How can a small protein grip a helical surface where exposed hydrophobic side chains lie beside arginine, lysine and histidine? It has to cover the greasy patch while keeping the polar groups satisfied. That is the problem posed by this site on an ankyrin repeat domain-containing protein from a Gammaproteobacteria bacterium.

Target sequence: MTEEQAFERAMEIMSVADHHALRMFLIQYPTVVRWRDATNSTLLLNLFELPDDIQNRAKLARVLLVAGSQVNAQRNRQSPAPILSAIRSEQLDVVQTLLEFGANLRIQAHPSKGTVLDYAIELCKEKGNDSFFTTKLKELIYAYTGGKLS

Starting minibinder, 92 residues: SLEYEAEKFYNQQLRFLVRYLKSKGLDPKNIDSVSLQDFKDAFDIFLAKYGPRFRAAVKKMGKTDDQIDNIIKLLQDPISVRQDLKDRQANQ

Structure prediction before any mutation:
């Protein structure tokens, strides 16, 4: 099986949200988690291209990250890192998983001005200071940065 | 095959965790009350008992010790295993 064939097969498993099948597949083809497709994307980056209604996105992310996916991978410097994609989609369980594996909040948040952290602060203002989203996101950021928010 | 050995290891681990947690007076049906450290302790005991056979079988397939360590990392992620056990209990 070529790296491209392994990537396509892993994408098929991810599309049906079968995290255990993905775990078993990556045991057999471990190098695929760092392989880049023709668009310079990775499995972890493509996780955010799956339909919004897939279940268990955080479980899929965790399997990929434990297998060695690059948590801060970008297709290019103007494309979103996984942490920005998770914040934009408001998937707090995915945000938590990415932060656990060392997601970098200082990456630029193109097309927005500033960093991913700056974007998160603005999103919290839009959601309101007392919202569940704001409270939880601030707790997650504080827990994994030691309170180094601007 | 590697898939067979990996599936066998994972299923043995889930069954072991249920028995081990019960033996410590912990409730595997209320998995959220079981600390992550209790899971890590159970993994160490399971690995000591079943790990040498698994490693030997996988080494015969041409895998290095570093490759086997990475496989075990995938099979023994505490957060994943706890969630899988929780999902199994909810479906029964």
């Amino acid at each position: 099986m070529t790296e491209e064939q392994a990537f396509e097969r892993a994408m098929e498993i991810m599309s049906v949200a079968d995290h255990h099948a993905l775990r078993m597949f990556l045991i057999q083809y471990p190098t695929v988690v760092r392989w880049r497709d023709a668009t310079n994307s990775t499995l972890l980056l493509n996780l955010f291209e799956l339909p919004d209604d897939i279940q268990n996105r955080a479980k899929l992310a965790r399997v990929l990250l434990v297998a060695g996916s690059q948590v801060n991978a970008q297709r290019n410097r103007q494309s979103p890192a996984p942490i920005l994609s998770a914040i934009r989609s408001e998937q707090l369980d995915v945000v938590q998983t990415l932060l656990e594996f060392g997601a970098n909040l200082r990456i630029q948040a193109h097309p927005s001005k500033g960093t991913v952290l700056d974007y998160a602060i603005e999103l919290c203002k839009e959601k309101g200071n007392d919202s569940f989203f704001t409270t939880k996101l601030k707790e997650l950021i504080y827990a994994y940065t030691g309170g180094k928010l601007s | 095959s590697l898939e067979y050995e990996a599936e066998k290891f994972y299923n043995q681990q889930l069954r072991f965790l249920v028995r081990y947690l019960k033996s410590k007076g912990l409730d595997p049906k209320n998995i959220d009350s079981v600390s992550l450290q209790d899971f890590k302790d159970a993994f160490d005991i399971f690995l000591a008992k079943y790990g040498p056979r698994f490693r030997a079988a996988v080494k015969k397939m041409g895998k290095t010790d570093d490759q086997i360590d990475n496989i075990i990392k995938l099979l023994q992620d505490p957060i994943s295993v706890r969630q899988d056990l929780k999902d199994r209990q909810a479906n029964q």

All structures and outcomes here are model predictions, and none comes from an experiment. Each mutant is made from, and compared with, the parent sequence, meaning the best design so far.

## Mutant 1: S80A

Q: Does S80A reduce the binder's predicted affinity for the target?

A: Yes, sharply. Ser80, in binder helix 4, only grazes the target's Arg23 and Arg62, yet with alanine the binder has no reliable placement. The hydroxyl may suit these polar surroundings, although such light contacts hardly explain so large a loss. Serine stays.

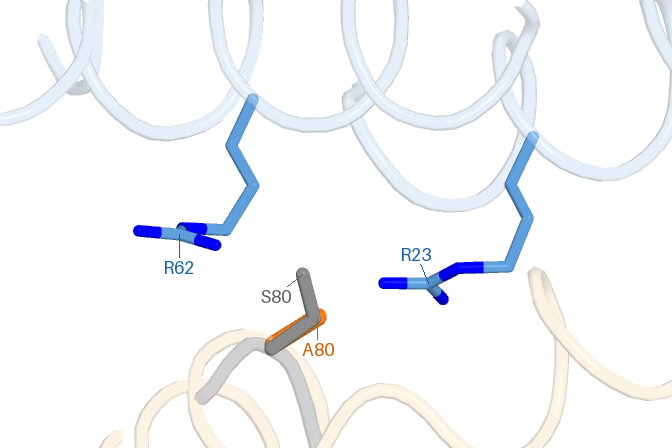
S80A, overlaid on the parent's pose near target Arg23 and Arg62, with the old side chain gray, the new one orange and target residues blue. These views use one predicted model apiece and draw its polar contacts as dashes; the discussion ignores those that don't recur across predictions.

## Mutant 2: D84N

Q: What is the verdict on D84N?

A: Strongly detrimental to predicted binding. Asp84, in binder helix 4, hydrogen-bonds to target His19 and forms a salt bridge with target Arg23. Asparagine has a similar shape but is neutral, and no convincing complex emerges. This suggests that the charge matters, and the change is dropped.

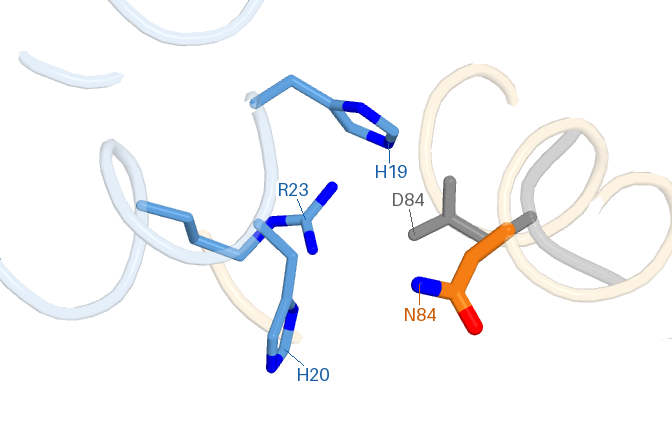
D84N, overlaid on the parent's pose, with target His19, His20 and Arg23.

## Mutant 3: Q83M

Q: Can Q83M be regarded as beneficial for engaging the target?

A: No, here it is predicted to be inconsequential. Gln83, in binder helix 4, rests against target Lys59, and the less polar methionine does likewise. The parent sequence stands.

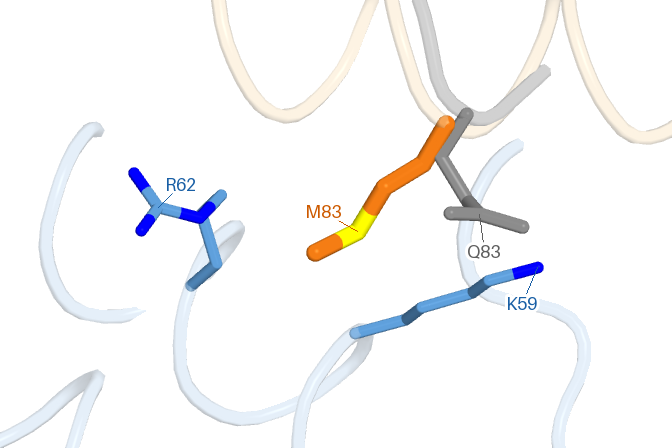
Q83M with target Lys59 and Arg62.

## Mutant 4: D84S

Q: Is the D84S mutant better, worse or the same as the parent sequence?

A: Far worse in predicted binding. Serine is short and uncharged, so it cannot reproduce the salt bridge from binder Asp84 to target Arg23, and it may not reach target His19. The binder's position becomes uncertain, and aspartate is retained.

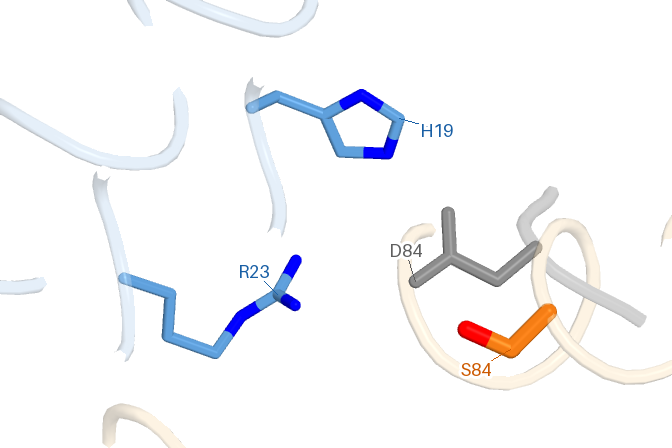
D84S with target His19 and Arg23.

## Mutant 5: D77N

Q: Is D77N good or bad for binding?

A: Bad, the prediction says. Asp77, in a binder loop, lies against target Arg62 and Val66 and pairs its charge with the arginine. Asparagine keeps only the valine contact. Elsewhere, binder Ser80 gains a hydrogen bond to target Arg23, while binder Gln83 leaves target Lys59. The missing salt bridge is the likeliest cost, and the change is not kept.

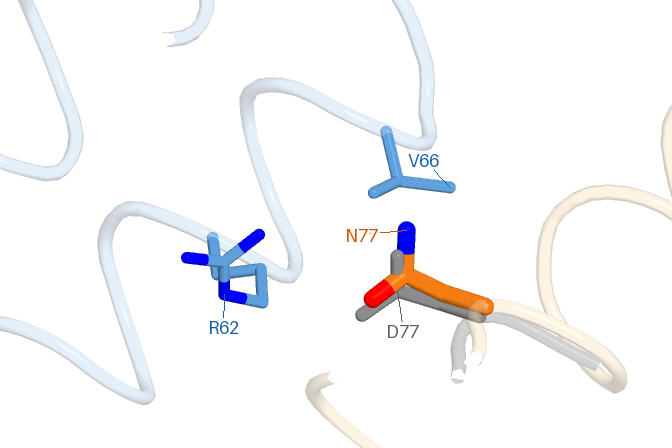
D77N with target Arg62 and Val66.

## Mutant 6: L2Y and A6S

Q: Do L2Y and A6S together reduce the expected affinity?

A: Yes, greatly. Leu2 and Ala6, in binder helix 1, both nestle against target Ile27, whereas the mutant has no dependable binding arrangement. A bulky ring or an added hydroxyl could disturb this nonpolar fit, but their effects cannot be separated. Both are discarded.

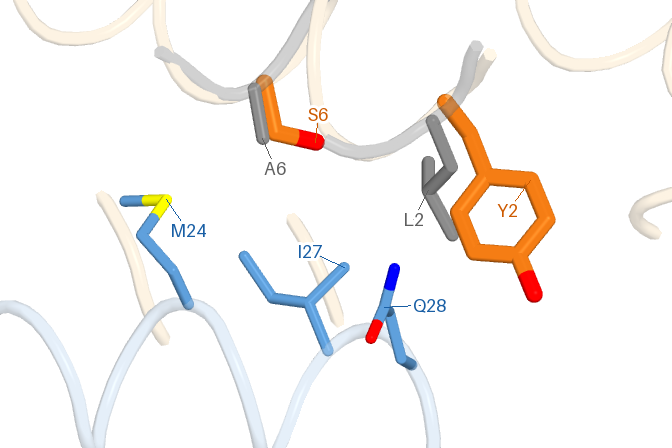
L2Y and A6S with target Met24, Ile27 and Gln28.

## Mutant 7: Y4R

Q: What is the verdict on Y4R?

A: Beneficial for predicted binding. Neither tyrosine nor arginine at this position in binder helix 1 holds a lasting contact with the target, so the contacts do not explain the gain. Arginine generally favors helices more than tyrosine does, which might help indirectly. Y4R enters the parent sequence.

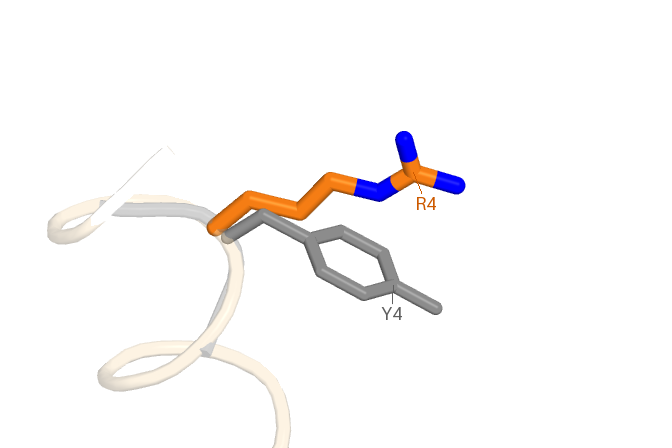
Y4R, with no target residue near enough to draw.

## Mutant 8: L2V and I79Q

Q: Can L2V with I79Q be regarded as beneficial?

A: No, the pair is highly detrimental to modelled binding. Valine at binder position 2 is shorter than leucine and only skims target Ile27. In binder helix 4, glutamine still meets target Arg62, as Ile79 does. Target Met24 loses contact with binder Tyr10 and gains it with binder Glu3. Poorer hydrophobic coverage from either change may be responsible, and neither is kept.

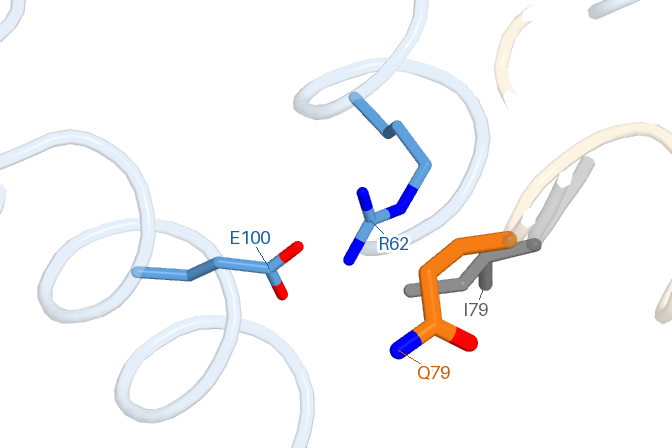
I79Q with target Arg62 and Glu100.

## Mutant 9: S80A

Q: With Y4R in place, is the S80A mutant better, worse or the same as the parent sequence?

A: Worse, as computed. Alanine at binder position 80 brushes target Arg23 and Arg62 just as serine does, so the contacts offer no clear cause. Serine remains.

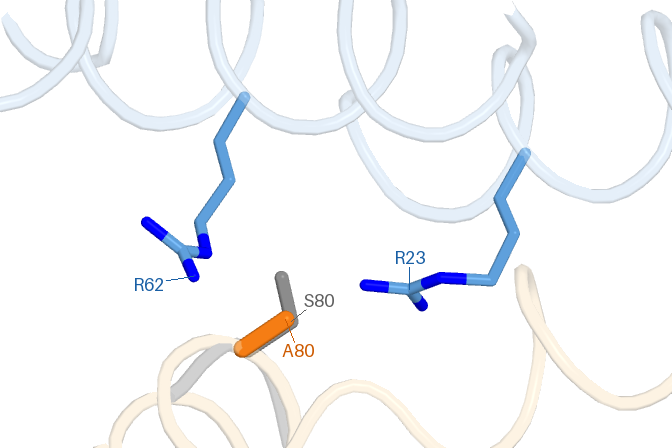
S80A with target Arg23 and Arg62.

## Mutant 10: Q83M

Q: Is Q83M good or bad for binding in the parent sequence carrying Y4R?

A: Good, by prediction. Methionine in binder helix 4 leans on target Lys59, as glutamine does, and may better suit the lysine's hydrocarbon stem. That does not explain why the same change is neutral in the starting design, so the benefit may depend on context. Q83M is carried forward.

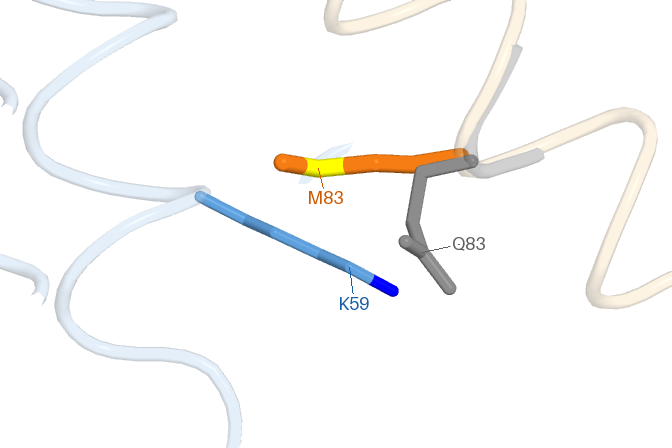
Q83M with target Lys59.

## Mutant 11: S80A

Q: With both Y4R and Q83M present, does S80A reduce predicted affinity?

A: Yes, by a large margin. Binder Ser80 lightly touches target Arg23 and Arg62, while alanine sits more firmly against Arg62 alone. Alanine loses in all three backgrounds, which suggests that a hydroxyl near these arginines is worth more than closer nonpolar contact. The change is rejected.

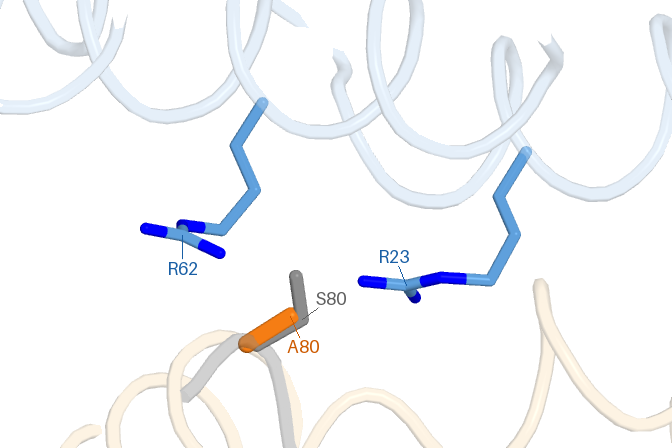
S80A beside target Arg23 and Arg62.

## Mutant 12: L26K

Q: What is the verdict on L26K in the binder?

A: Neutral for predicted binding. Binder Leu26 lies in a loop, and neither it nor lysine consistently reaches the target, so the added charge probably has little bearing on the interface. The parent sequence is unchanged.

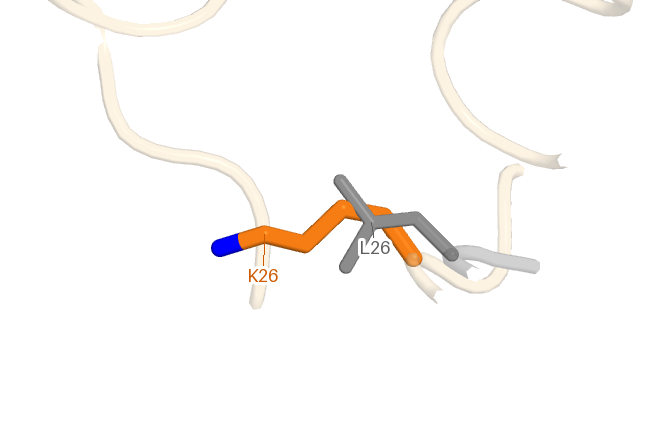
Binder L26K, with no target residue close enough to show.

## Mutant 13: E3P and L14A

Q: Can E3P with L14A be regarded as beneficial for engaging the target?

A: Yes, the pair is predicted to help. Both lie in binder helix 1. Proline keeps the contact that Glu3 makes with target Gln28, while position 14 has no persistent target contact before or after. Binder Ala6 also gains contact with target Met24. Proline is often tolerated in a helix's first turn and may adjust how this one sits, but neither change can be credited alone. Both join the parent sequence.

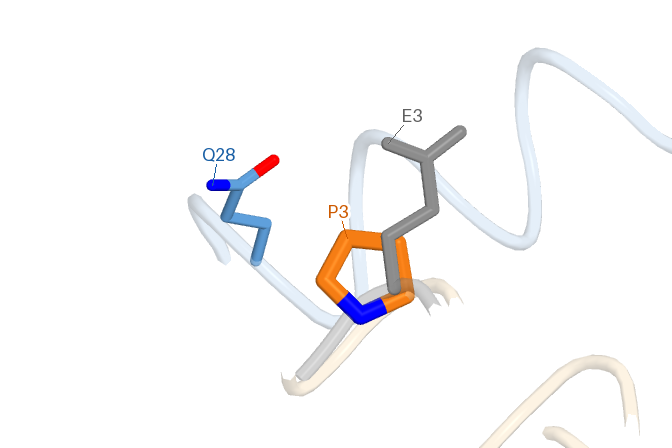
E3P with target Gln28.

## Mutant 14: D84T

Q: Is the D84T mutant better, worse or the same as the parent sequence?

A: Much worse in computed binding. Threonine gives up the hydrogen bond to target His19 and the salt bridge to target Arg23, scarcely reaching either residue. Binder Asp87 picks up a hydrogen bond to His19, but binder Ala6 and Leu74 lose target Met24 and Leu26, respectively. As with asparagine and serine, the absent negative charge is the probable cause. Asp84 stays.

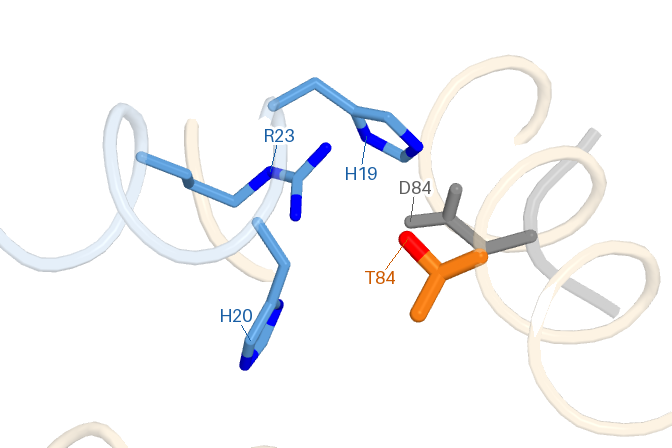
D84T with target His19, His20 and Arg23.

## Mutant 15: Y10L

Q: Is Y10L good or bad for binding?

A: Bad, as modelled. Tyr10, in binder helix 1, spans target His20, Arg23 and Met24 and hydrogen-bonds to Arg23. Leucine makes only glancing contact with His20 and Met24. Binder Glu7 shifts its packing from target His20 to Met24, binder Ala6 loses target Ile27, and binder Asp84 loses its hydrogen bond to target His19. Tyrosine therefore seems to steady the wider interface, and it is retained.

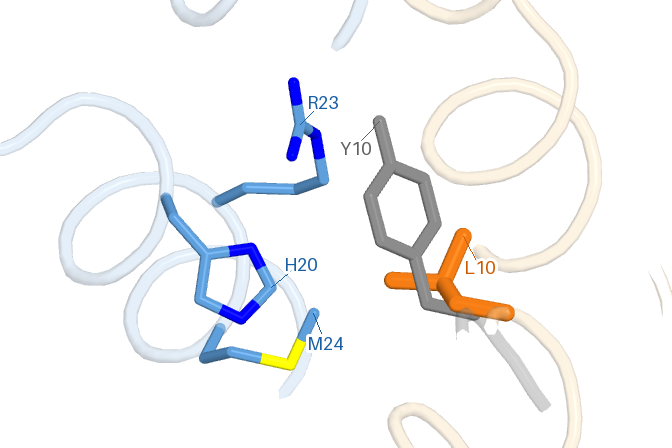
Y10L with target His20, Arg23 and Met24.

## What the target wants

The best design is mutant 13, which carries E3P, Y4R, L14A and Q83M. It is predicted to bind far better than the starting design, and its interface is modelled with confidence.

Final sequence: SLPREAEKFYNQQARFLVRYLKSKGLDPKNIDSVSLQDFKDAFDIFLAKYGPRFRAAVKKMGKTDDQIDNIIKLLQDPISVRMDLKDRQANQ

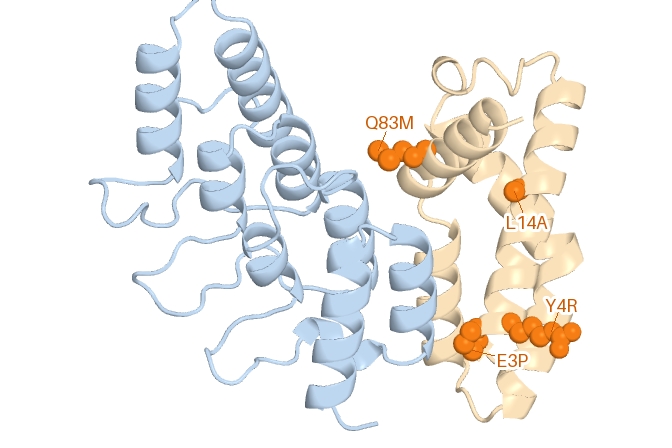
The final complex, with the target pale blue, the binder pale orange and side chains that differ from the start as orange spheres.

The predictions favor acidic binder residues opposite the target's basic ones: Asp84 at Arg23 and His19, and Asp77 at Arg62. Binder Asp87 similarly pairs with target Lys59, though no mutant tests it. Nearby, they favor a hydrogen-bonding aromatic at binder position 10, serine's small hydroxyl at 80 and, with Arg4 present, methionine at 83.

The target's hydrophobic patch appears to want nonpolar cover. Binder Leu2, Ala6, Ile71, Leu74 and Leu75 surround target Ile27, with Leu74 extending to target Leu26, Val66 and Ala67. Support for binder positions 71, 74 and 75 comes from modelled contacts alone.

In the binder, the predictions argue against neutralizing Asp77 or Asp84, replacing Ser80 with alanine, exchanging Tyr10 for leucine, and introducing either L2Y with A6S or L2V with I79Q.